# Nanobody design against hydrogenase nickel incorporation protein HypA

The target is HypA from the Terrabacteria group.

Target sequence: MHEAGLARDLISKAEDLAIADGARRVTAVTVRIGALANVTGEHLREHFAEEAKGTLAEGAVVEVVQGPDGEGALSDPYSMDLLLVGIEVEEGG

Starting nanobody, numbered sequentially along the chain: QVQLVESGGGSVQAGGSLRLSCAASGRTSSVKTMAWFRQAPGKERENVAVINGLGGLTYYAESVKGRFTISRDNAKNTVYLQMNSLKPEDTAVYYCAASRRHILGPYGLSKYDYWGQGTQVTVSS

A model of the two together, with the target as the first chain:
Amino acid sequence: MHEAGLARDLISKAEDLAIADGARRVTAVTVRIGALANVTGEHLREHFAEEAKGTLAEGAVVEVVQGPDGEGALSDPYSMDLLLVGIEVEEGG
Amino acid sequence: QVQLVESGGGSVQAGGSLRLSCAASGRTSSVKTMAWFRQAPGKERENVAVINGLGGLTYYAESVKGRFTISRDNAKNTVYLQMNSLKPEDTAVYYCAASRRHILGPYGLSKYDYWGQGTQVTVSS
């Protein structure tokens, strides 16, 4: 499914960053959803939770930030995108 | 825990250059991201540039791309902002900020744990 693929891409990016940091796991991700991306936060959270099983991001909280809507969406260069804009990690031993 | 001290601000004519420094001290090993913000009179504080410790990933506000460069000297725990081709609209108080989170793009003030006192940059026409 399209949303499952988007969730896997976000997880892969988050894992790469966590590994580079020497972290034990990803505890949260922050995703900015463009107003024209046609993805709801609820659907993203659902697919993320399922796809994260067995990964470093299992159980991570998905924080959603909405991009501008209305005329603001027309001015937003990322209005059709999902952007990973932050992660929180648990430090490794 | 972490203290941030900015320096290098001042006055310059349009087209000129300035280099800001932000020295970090204290428990700096916990810092994952450093950034520069600015606030002009009557405006909201805005992100200018971000540098993440993971491979030196950087982000710039669209208004400063190609003119400003953020860099980091890990040995000195210092972050720099090289500001070239300065314009009057760059006039602001510039703040250094640091976060224990990995921040990868435009992100609100609430995700930054530590702040410097600010340094004034004034660009006259």

All structures and binding effects here are computational predictions, with no experimental measurements behind them.

## 1. I103L

The CDR3 swap I103L is predicted to diminish binding relative to the starting design, the first parent. I103 only grazes the target's V85 and G86, yet the leucine candidate has no reliable pose. Isoleucine's β-branching may help keep this part of the loop extended.

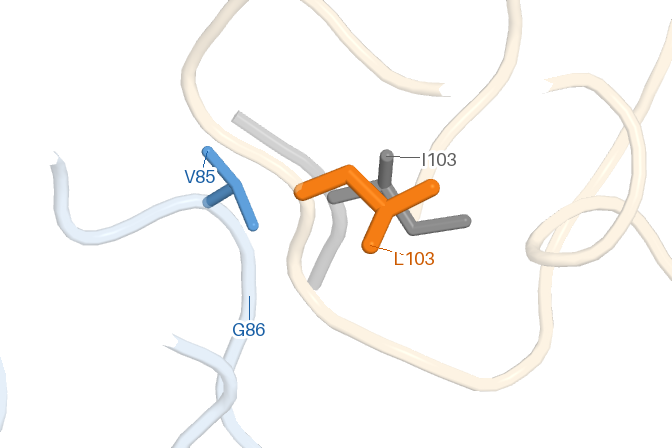
I103L near target V85 and G86, with the old side chain gray, the new one orange and target residues blue. Only one of the repeated predictions is pictured each time, with dashes for its possible hydrogen bonds; the text counts only contacts that most of the models share.

## 2. Y107T

Y107T in CDR3 is predicted to leave binding about the same, so the parent stays. Tyrosine rests against the target's V85, whereas the smaller threonine just brushes it, and binder R101 loses its hydrogen bond to target T30. Neither contact seems essential.

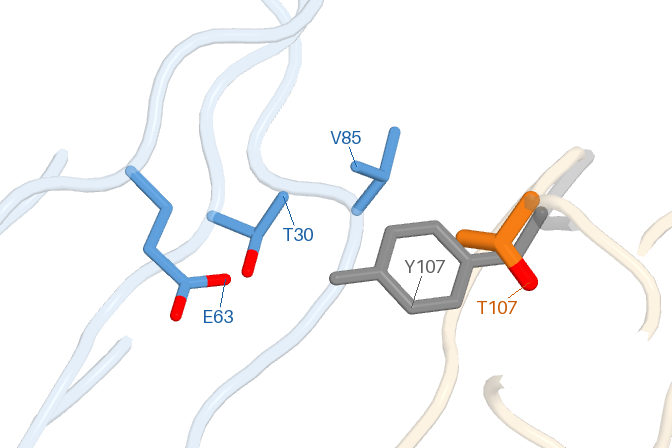
Y107T with target T30, E63 and V85.

## 3. P106L

P106L is predicted to destabilize the complex and is dropped. This CDR3 proline has no lasting target contact, but the candidate cannot be placed with confidence. Proline restricts the backbone, so it may hold the loop in a useful shape.

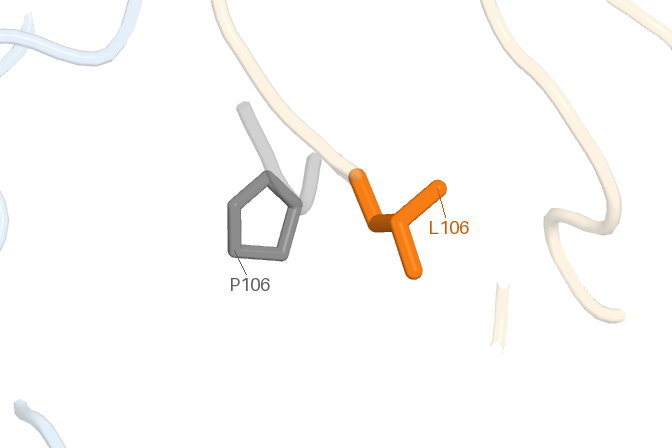
P106L, with no target residue close enough to draw.

## 4. K111R

With K111R in CDR3, the nanobody is expected to be a weaker binder, and lysine stays. K111 forms a salt bridge with E63 on a target strand. Arginine keeps the charge but yields no dependable pose, perhaps because its larger guanidinium group fits poorly.

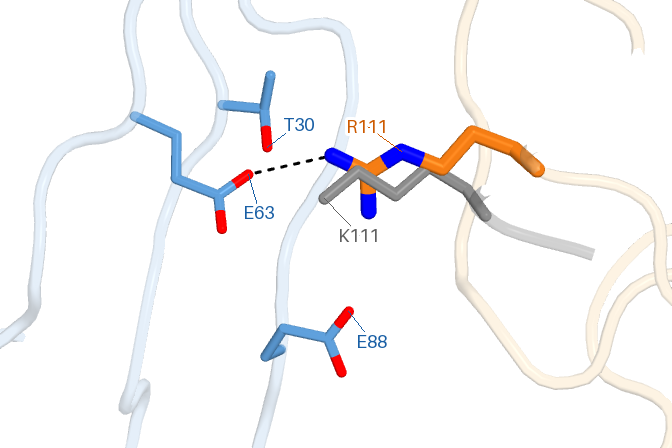
K111R with target T30, E63 and E88.

## 5. R101Q and I103L

Together, the CDR3 swaps R101Q and I103L are predicted to diminish binding, and neither is kept. R101 hydrogen-bonds to target T30 and forms salt bridges with E63 and E88, which neutral glutamine cannot do. The pose becomes uncertain, but I103L has that effect alone, so glutamine's share is unknown.

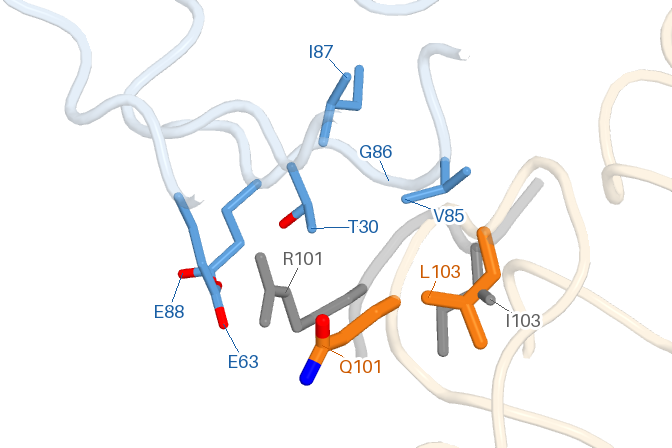
R101Q and I103L with target T30, E63 and V85 through E88.

## 6. H102Y and S110D

Pairing H102Y with S110D in CDR3 is predicted to destabilize the complex, so the parent stands. H102 hydrogen-bonds to D21 on a target helix, lies against D21 and I87, and bonds backbone to backbone with I87. S110 has no persistent contact. Without a trustworthy pose, the cost could come from either the larger ring or the added charge.

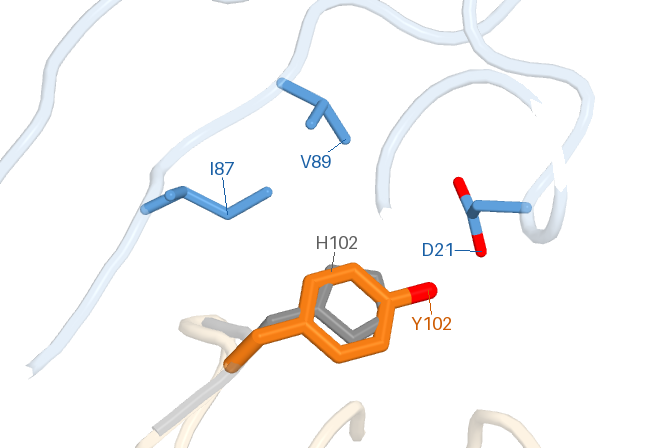
H102Y with target D21, I87 and V89.

## 7. R101K

R101K is predicted to make little difference to binding and is not adopted. Arginine's hydrogen bond to target T30 and salt bridges with E63 and E88 give way to lysine simply leaning on E88. Those polar links may be worth little, as is common where water competes for them.

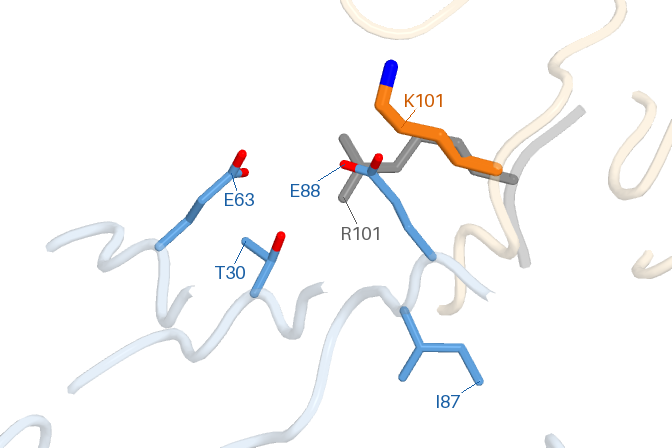
R101K with target T30, E63, I87 and E88.

## 8. H102F and Y107I

The candidate carrying H102F and Y107I is expected to bind about as well as the parent, which remains in place. F102 gives up the hydrogen bond to target D21, keeps the other contacts with D21 and I87, and reaches V89. Binder residue 107 shifts from target V85 to T30, while R101 loses its bond to T30. Gains and losses may cancel.

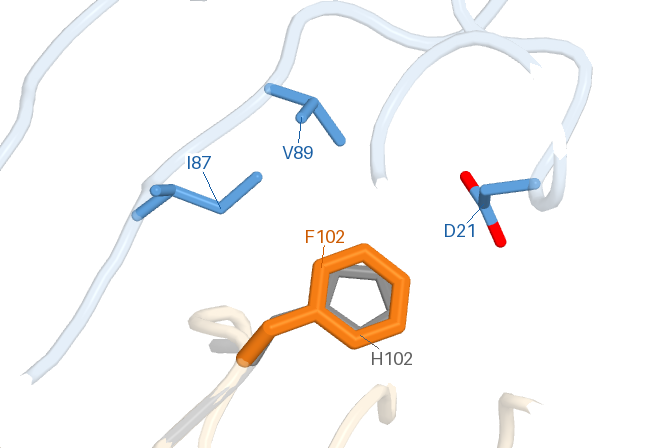
H102F with target D21, I87 and V89.

## 9. G55D, Y107F and G108D

Combining G55D in CDR2 with Y107F and G108D in CDR3 is predicted to boost binding, and this candidate becomes the parent. Where Y107 meets only target V85, F107 also nestles against R32 and L83 on the strands and Y78 in a loop. Losing the hydroxyl may let the ring settle into this largely nonpolar patch. Positions 55 and 108 have no stable target contact before or after, but the aspartates could affect loop shape, so F107 cannot take sole credit.

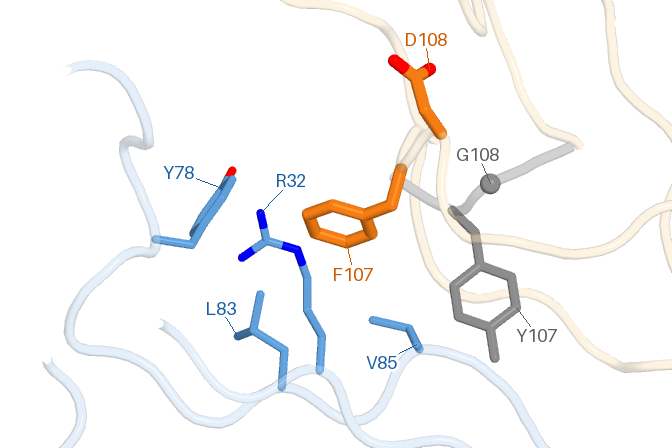
Y107F and G108D with target R32, Y78, L83 and V85, the old binder superimposed on the new pose.

## 10. H102F and L104W

H102F with L104W in CDR3 is expected to give a weaker binder and is set aside. L104 sits against target L17, L84 and V85, with a backbone hydrogen bond to V85. Tryptophan keeps that bond but trades L84 for G86, and F102 lacks histidine's hydrogen bond to D21.

Binder R100 gains a salt bridge with target E88 and R101 touches I87, but F107 loses R32, Y78 and L83. The bulky indole may be displacing the loop.

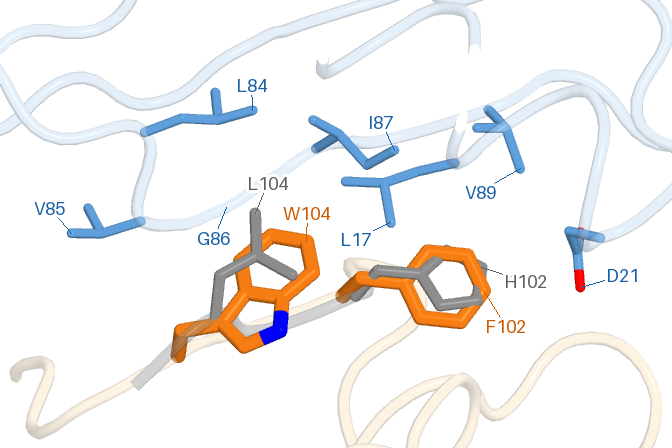
L104W and H102F with target L17, D21, L84 through I87, and V89.

## 11. L104F, L109P and S110E

The CDR3 swaps L104F, L109P and S110E are predicted to destabilize the complex, leaving the parent unchanged. Like tryptophan, F104 trades target L84 for G86, and binder F107 again leaves R32, Y78 and L83, now touching T30. P109 loses leucine's contact with target V65, and E110 loses serine's faint one with V85. The repeated pattern suggests that rings are too bulky at 104, though neither candidate isolates that swap.

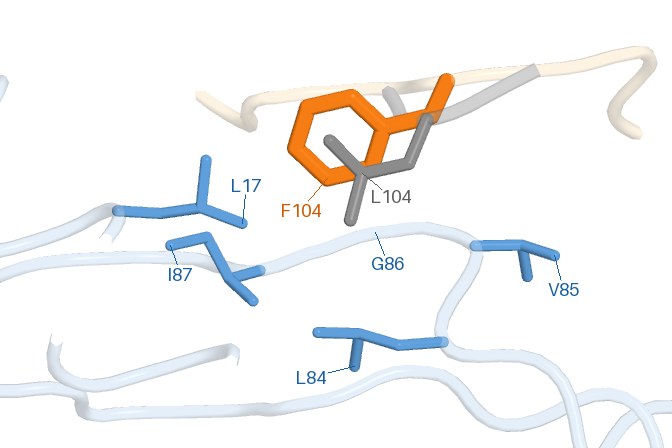
L104F with target L17 and L84 through I87.

## 12. G53S

G53S in CDR2 is predicted to stabilize the complex and gives the new parent. Neither glycine nor serine makes sustained contact with the target, so contacts do not explain the gain. Serine may stiffen the loop beside binder L54, which rests on the target helix.

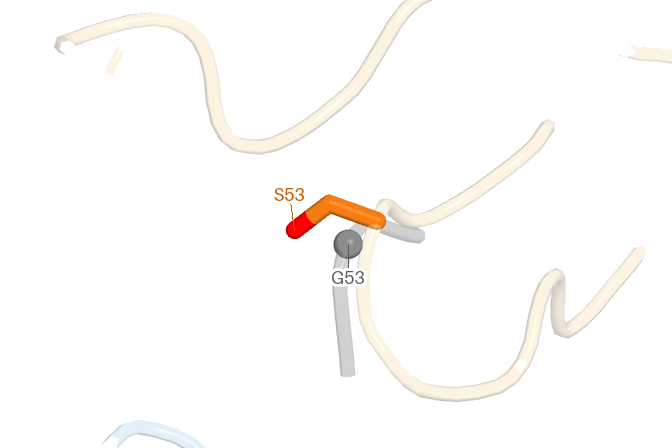
G53S, with no target residue near enough to show.

## 13. I103L

On this parent, I103L is predicted to diminish binding sharply and is discarded. Leucine skims target V85 and G86 just as isoleucine does, while binder F107 loses Y78. That small change hardly explains so large a drop, which again hints at a role for isoleucine in shaping the loop.

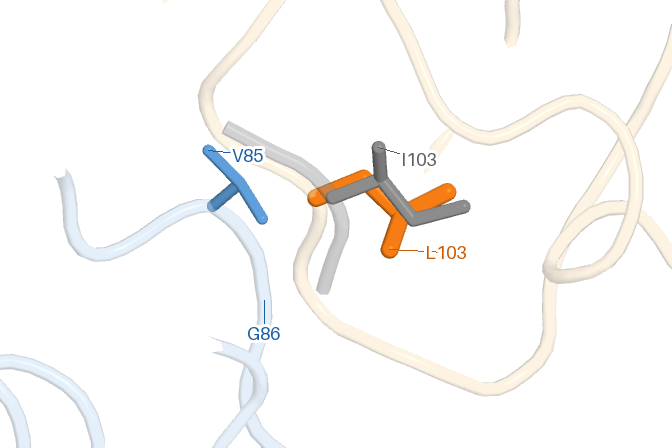
I103L beside target V85 and G86.

## 14. K32R, L104G and F107Y

With K32R in CDR1, L104G and F107Y, the candidate is expected to be a far weaker binder, and the parent is retained. Binder K32 forms salt bridges with target D21 and E91, while L104 and F107 cover nonpolar surface around V85. No convincing pose emerges. Removing the leucine side chain is a plausible cause, but the swaps cannot be separated.

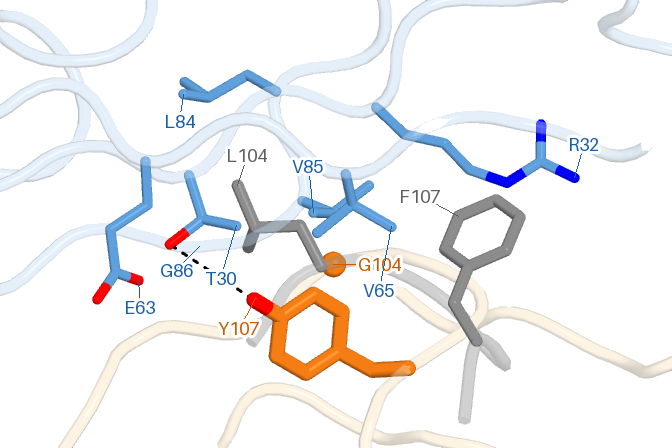
F107Y and L104G with target T30, R32, E63, V65 and L84 through G86.

## 15. K32L and K111T

K32L plus K111T is predicted to destabilize the complex severely, so both lysines stay. Neutral side chains cannot form K32's salt bridges with target D21 and E91, or K111's with E63, and the binder's placement becomes unreliable. At least one of these charges probably helps position it on the acidic surface.

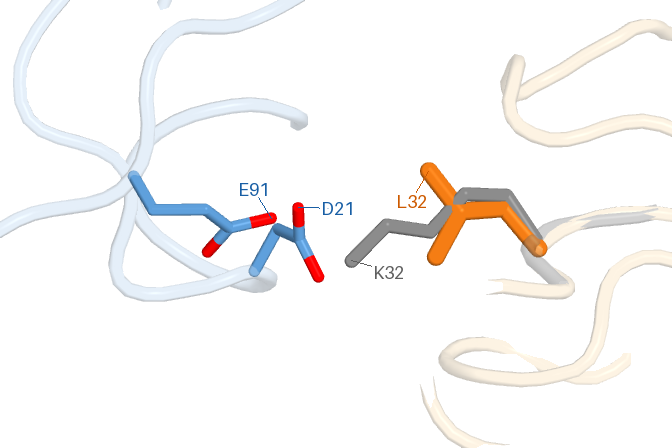
K32L with target D21 and E91, the candidate superimposed on the parent's pose.

## 16. R101H and H102F

R101H together with H102F is predicted to boost binding, and both swaps enter the parent. H101 still lies against target E88 but gives up arginine's salt bridges with E63 and E88. F102 loses the hydrogen bond to D21, keeps its other contacts with D21 and I87, and adds L17 and V89. Binder L104 now reaches I87 too.

Fuller nonpolar packing between the target's helix and strand seems to outweigh the lost polar links. Earlier H102F candidates show no gain, so the benefit may depend on the surrounding residues.

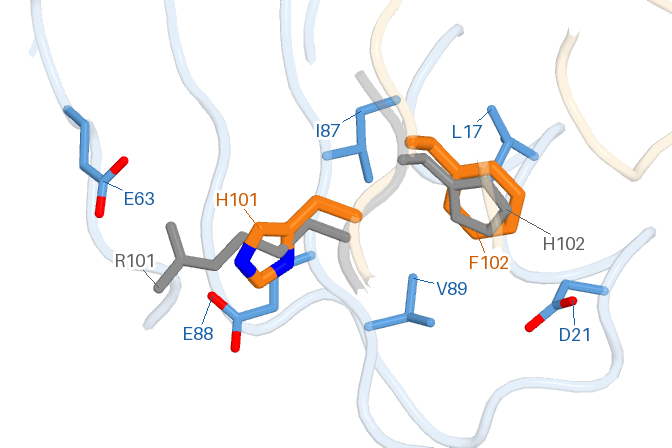
H102F and R101H with target L17, D21, E63, I87, E88 and V89.

## 17. L104G and F107R

L104G with F107R is expected to make a much weaker binder, and the parent holds. Glycine has no side chain to cover target L17, L84, V85 and I87. Arginine replaces the ring lying on Y78, L83 and V85 with a charge that target R32 could repel. No credible pose is found, and either swap could be responsible.

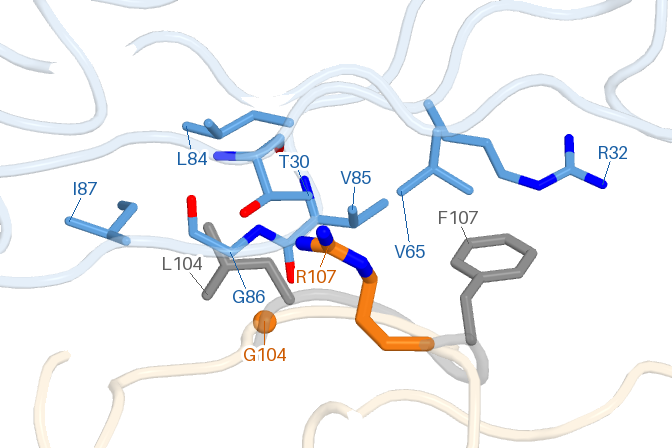
F107R and L104G with target T30, R32, V65 and L84 through I87, the candidate superimposed on the parent's pose.

## 18. K32R, F102Y and K111W

The combination of K32R, F102Y and K111W is predicted to diminish binding greatly and is not carried forward. The binder's new R32 keeps the salt bridges with target D21 and E91 and adds contact with V89. Y102 hydrogen-bonds to D21 and keeps the backbone bond to I87, but no longer packs against I87 or V89. W111 touches target T30 in place of the salt bridge with E63, and binder F107 loses Y78 and L83. The lost packing and charge pairing probably outweigh the new contacts.

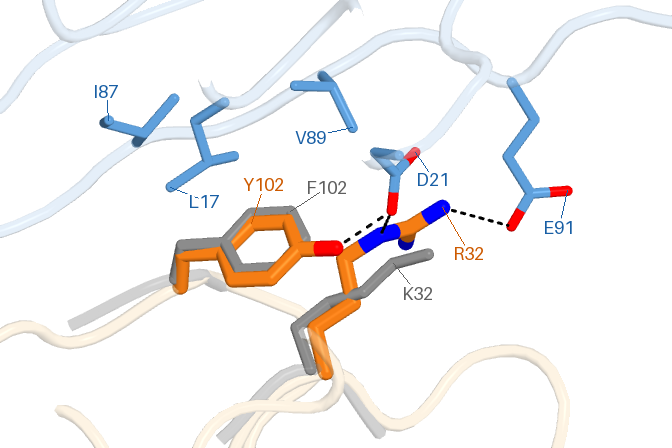
F102Y and K32R with target L17, D21, I87, V89 and E91.

## What the predictions favor

The best design is candidate 16, carrying G53S, G55D, R101H, H102F, Y107F and G108D. It is expected to be a far stronger binder than the start, with moderate confidence in the modelled interface.

Final sequence: QVQLVESGGGSVQAGGSLRLSCAASGRTSSVKTMAWFRQAPGKERENVAVINSLDGLTYYAESVKGRFTISRDNAKNTVYLQMNSLKPEDTAVYYCAASRHFILGPFDLSKYDYWGQGTQVTVSS

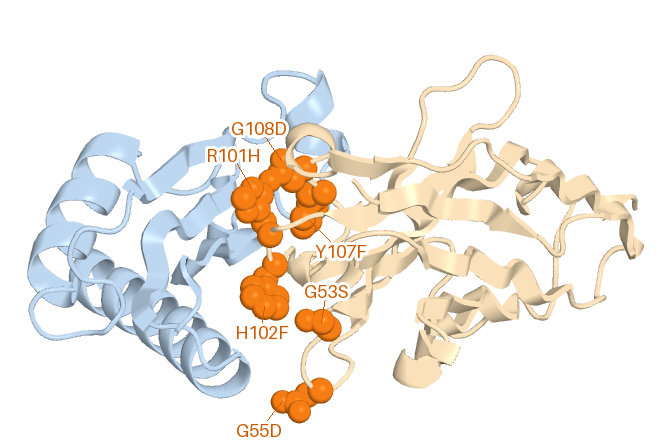
The final complex, with the target pale blue, the binder pale orange and side chains that differ from the start as orange spheres.

The predictions favor a CDR3 that runs along the target's strand, with backbone hydrogen bonds from binder 102 to I87 and from 104 to V85. Nonpolar side chains cover the surface around them: phenylalanine at 102 against L17, D21, I87 and V89, leucine at 104 against L17, L84, V85 and I87, and phenylalanine at 107 against R32, Y78, L83 and V85. Binder L54 adds contact with helix residues L17, A20 and D21.

Lysines at binder 32 and 111 suit the target's acidic D21, E91 and E63, while position 101 can do without salt bridges. I103, P106 and S53 are favored despite little or no target contact, possibly for loop shape.

The single swaps to avoid are I103L, P106L and K111R. Glycine or a ring at 104, tyrosine at 102 and removal of the lysine charges also fare poorly in the predictions, though each appears only in combination with other swaps.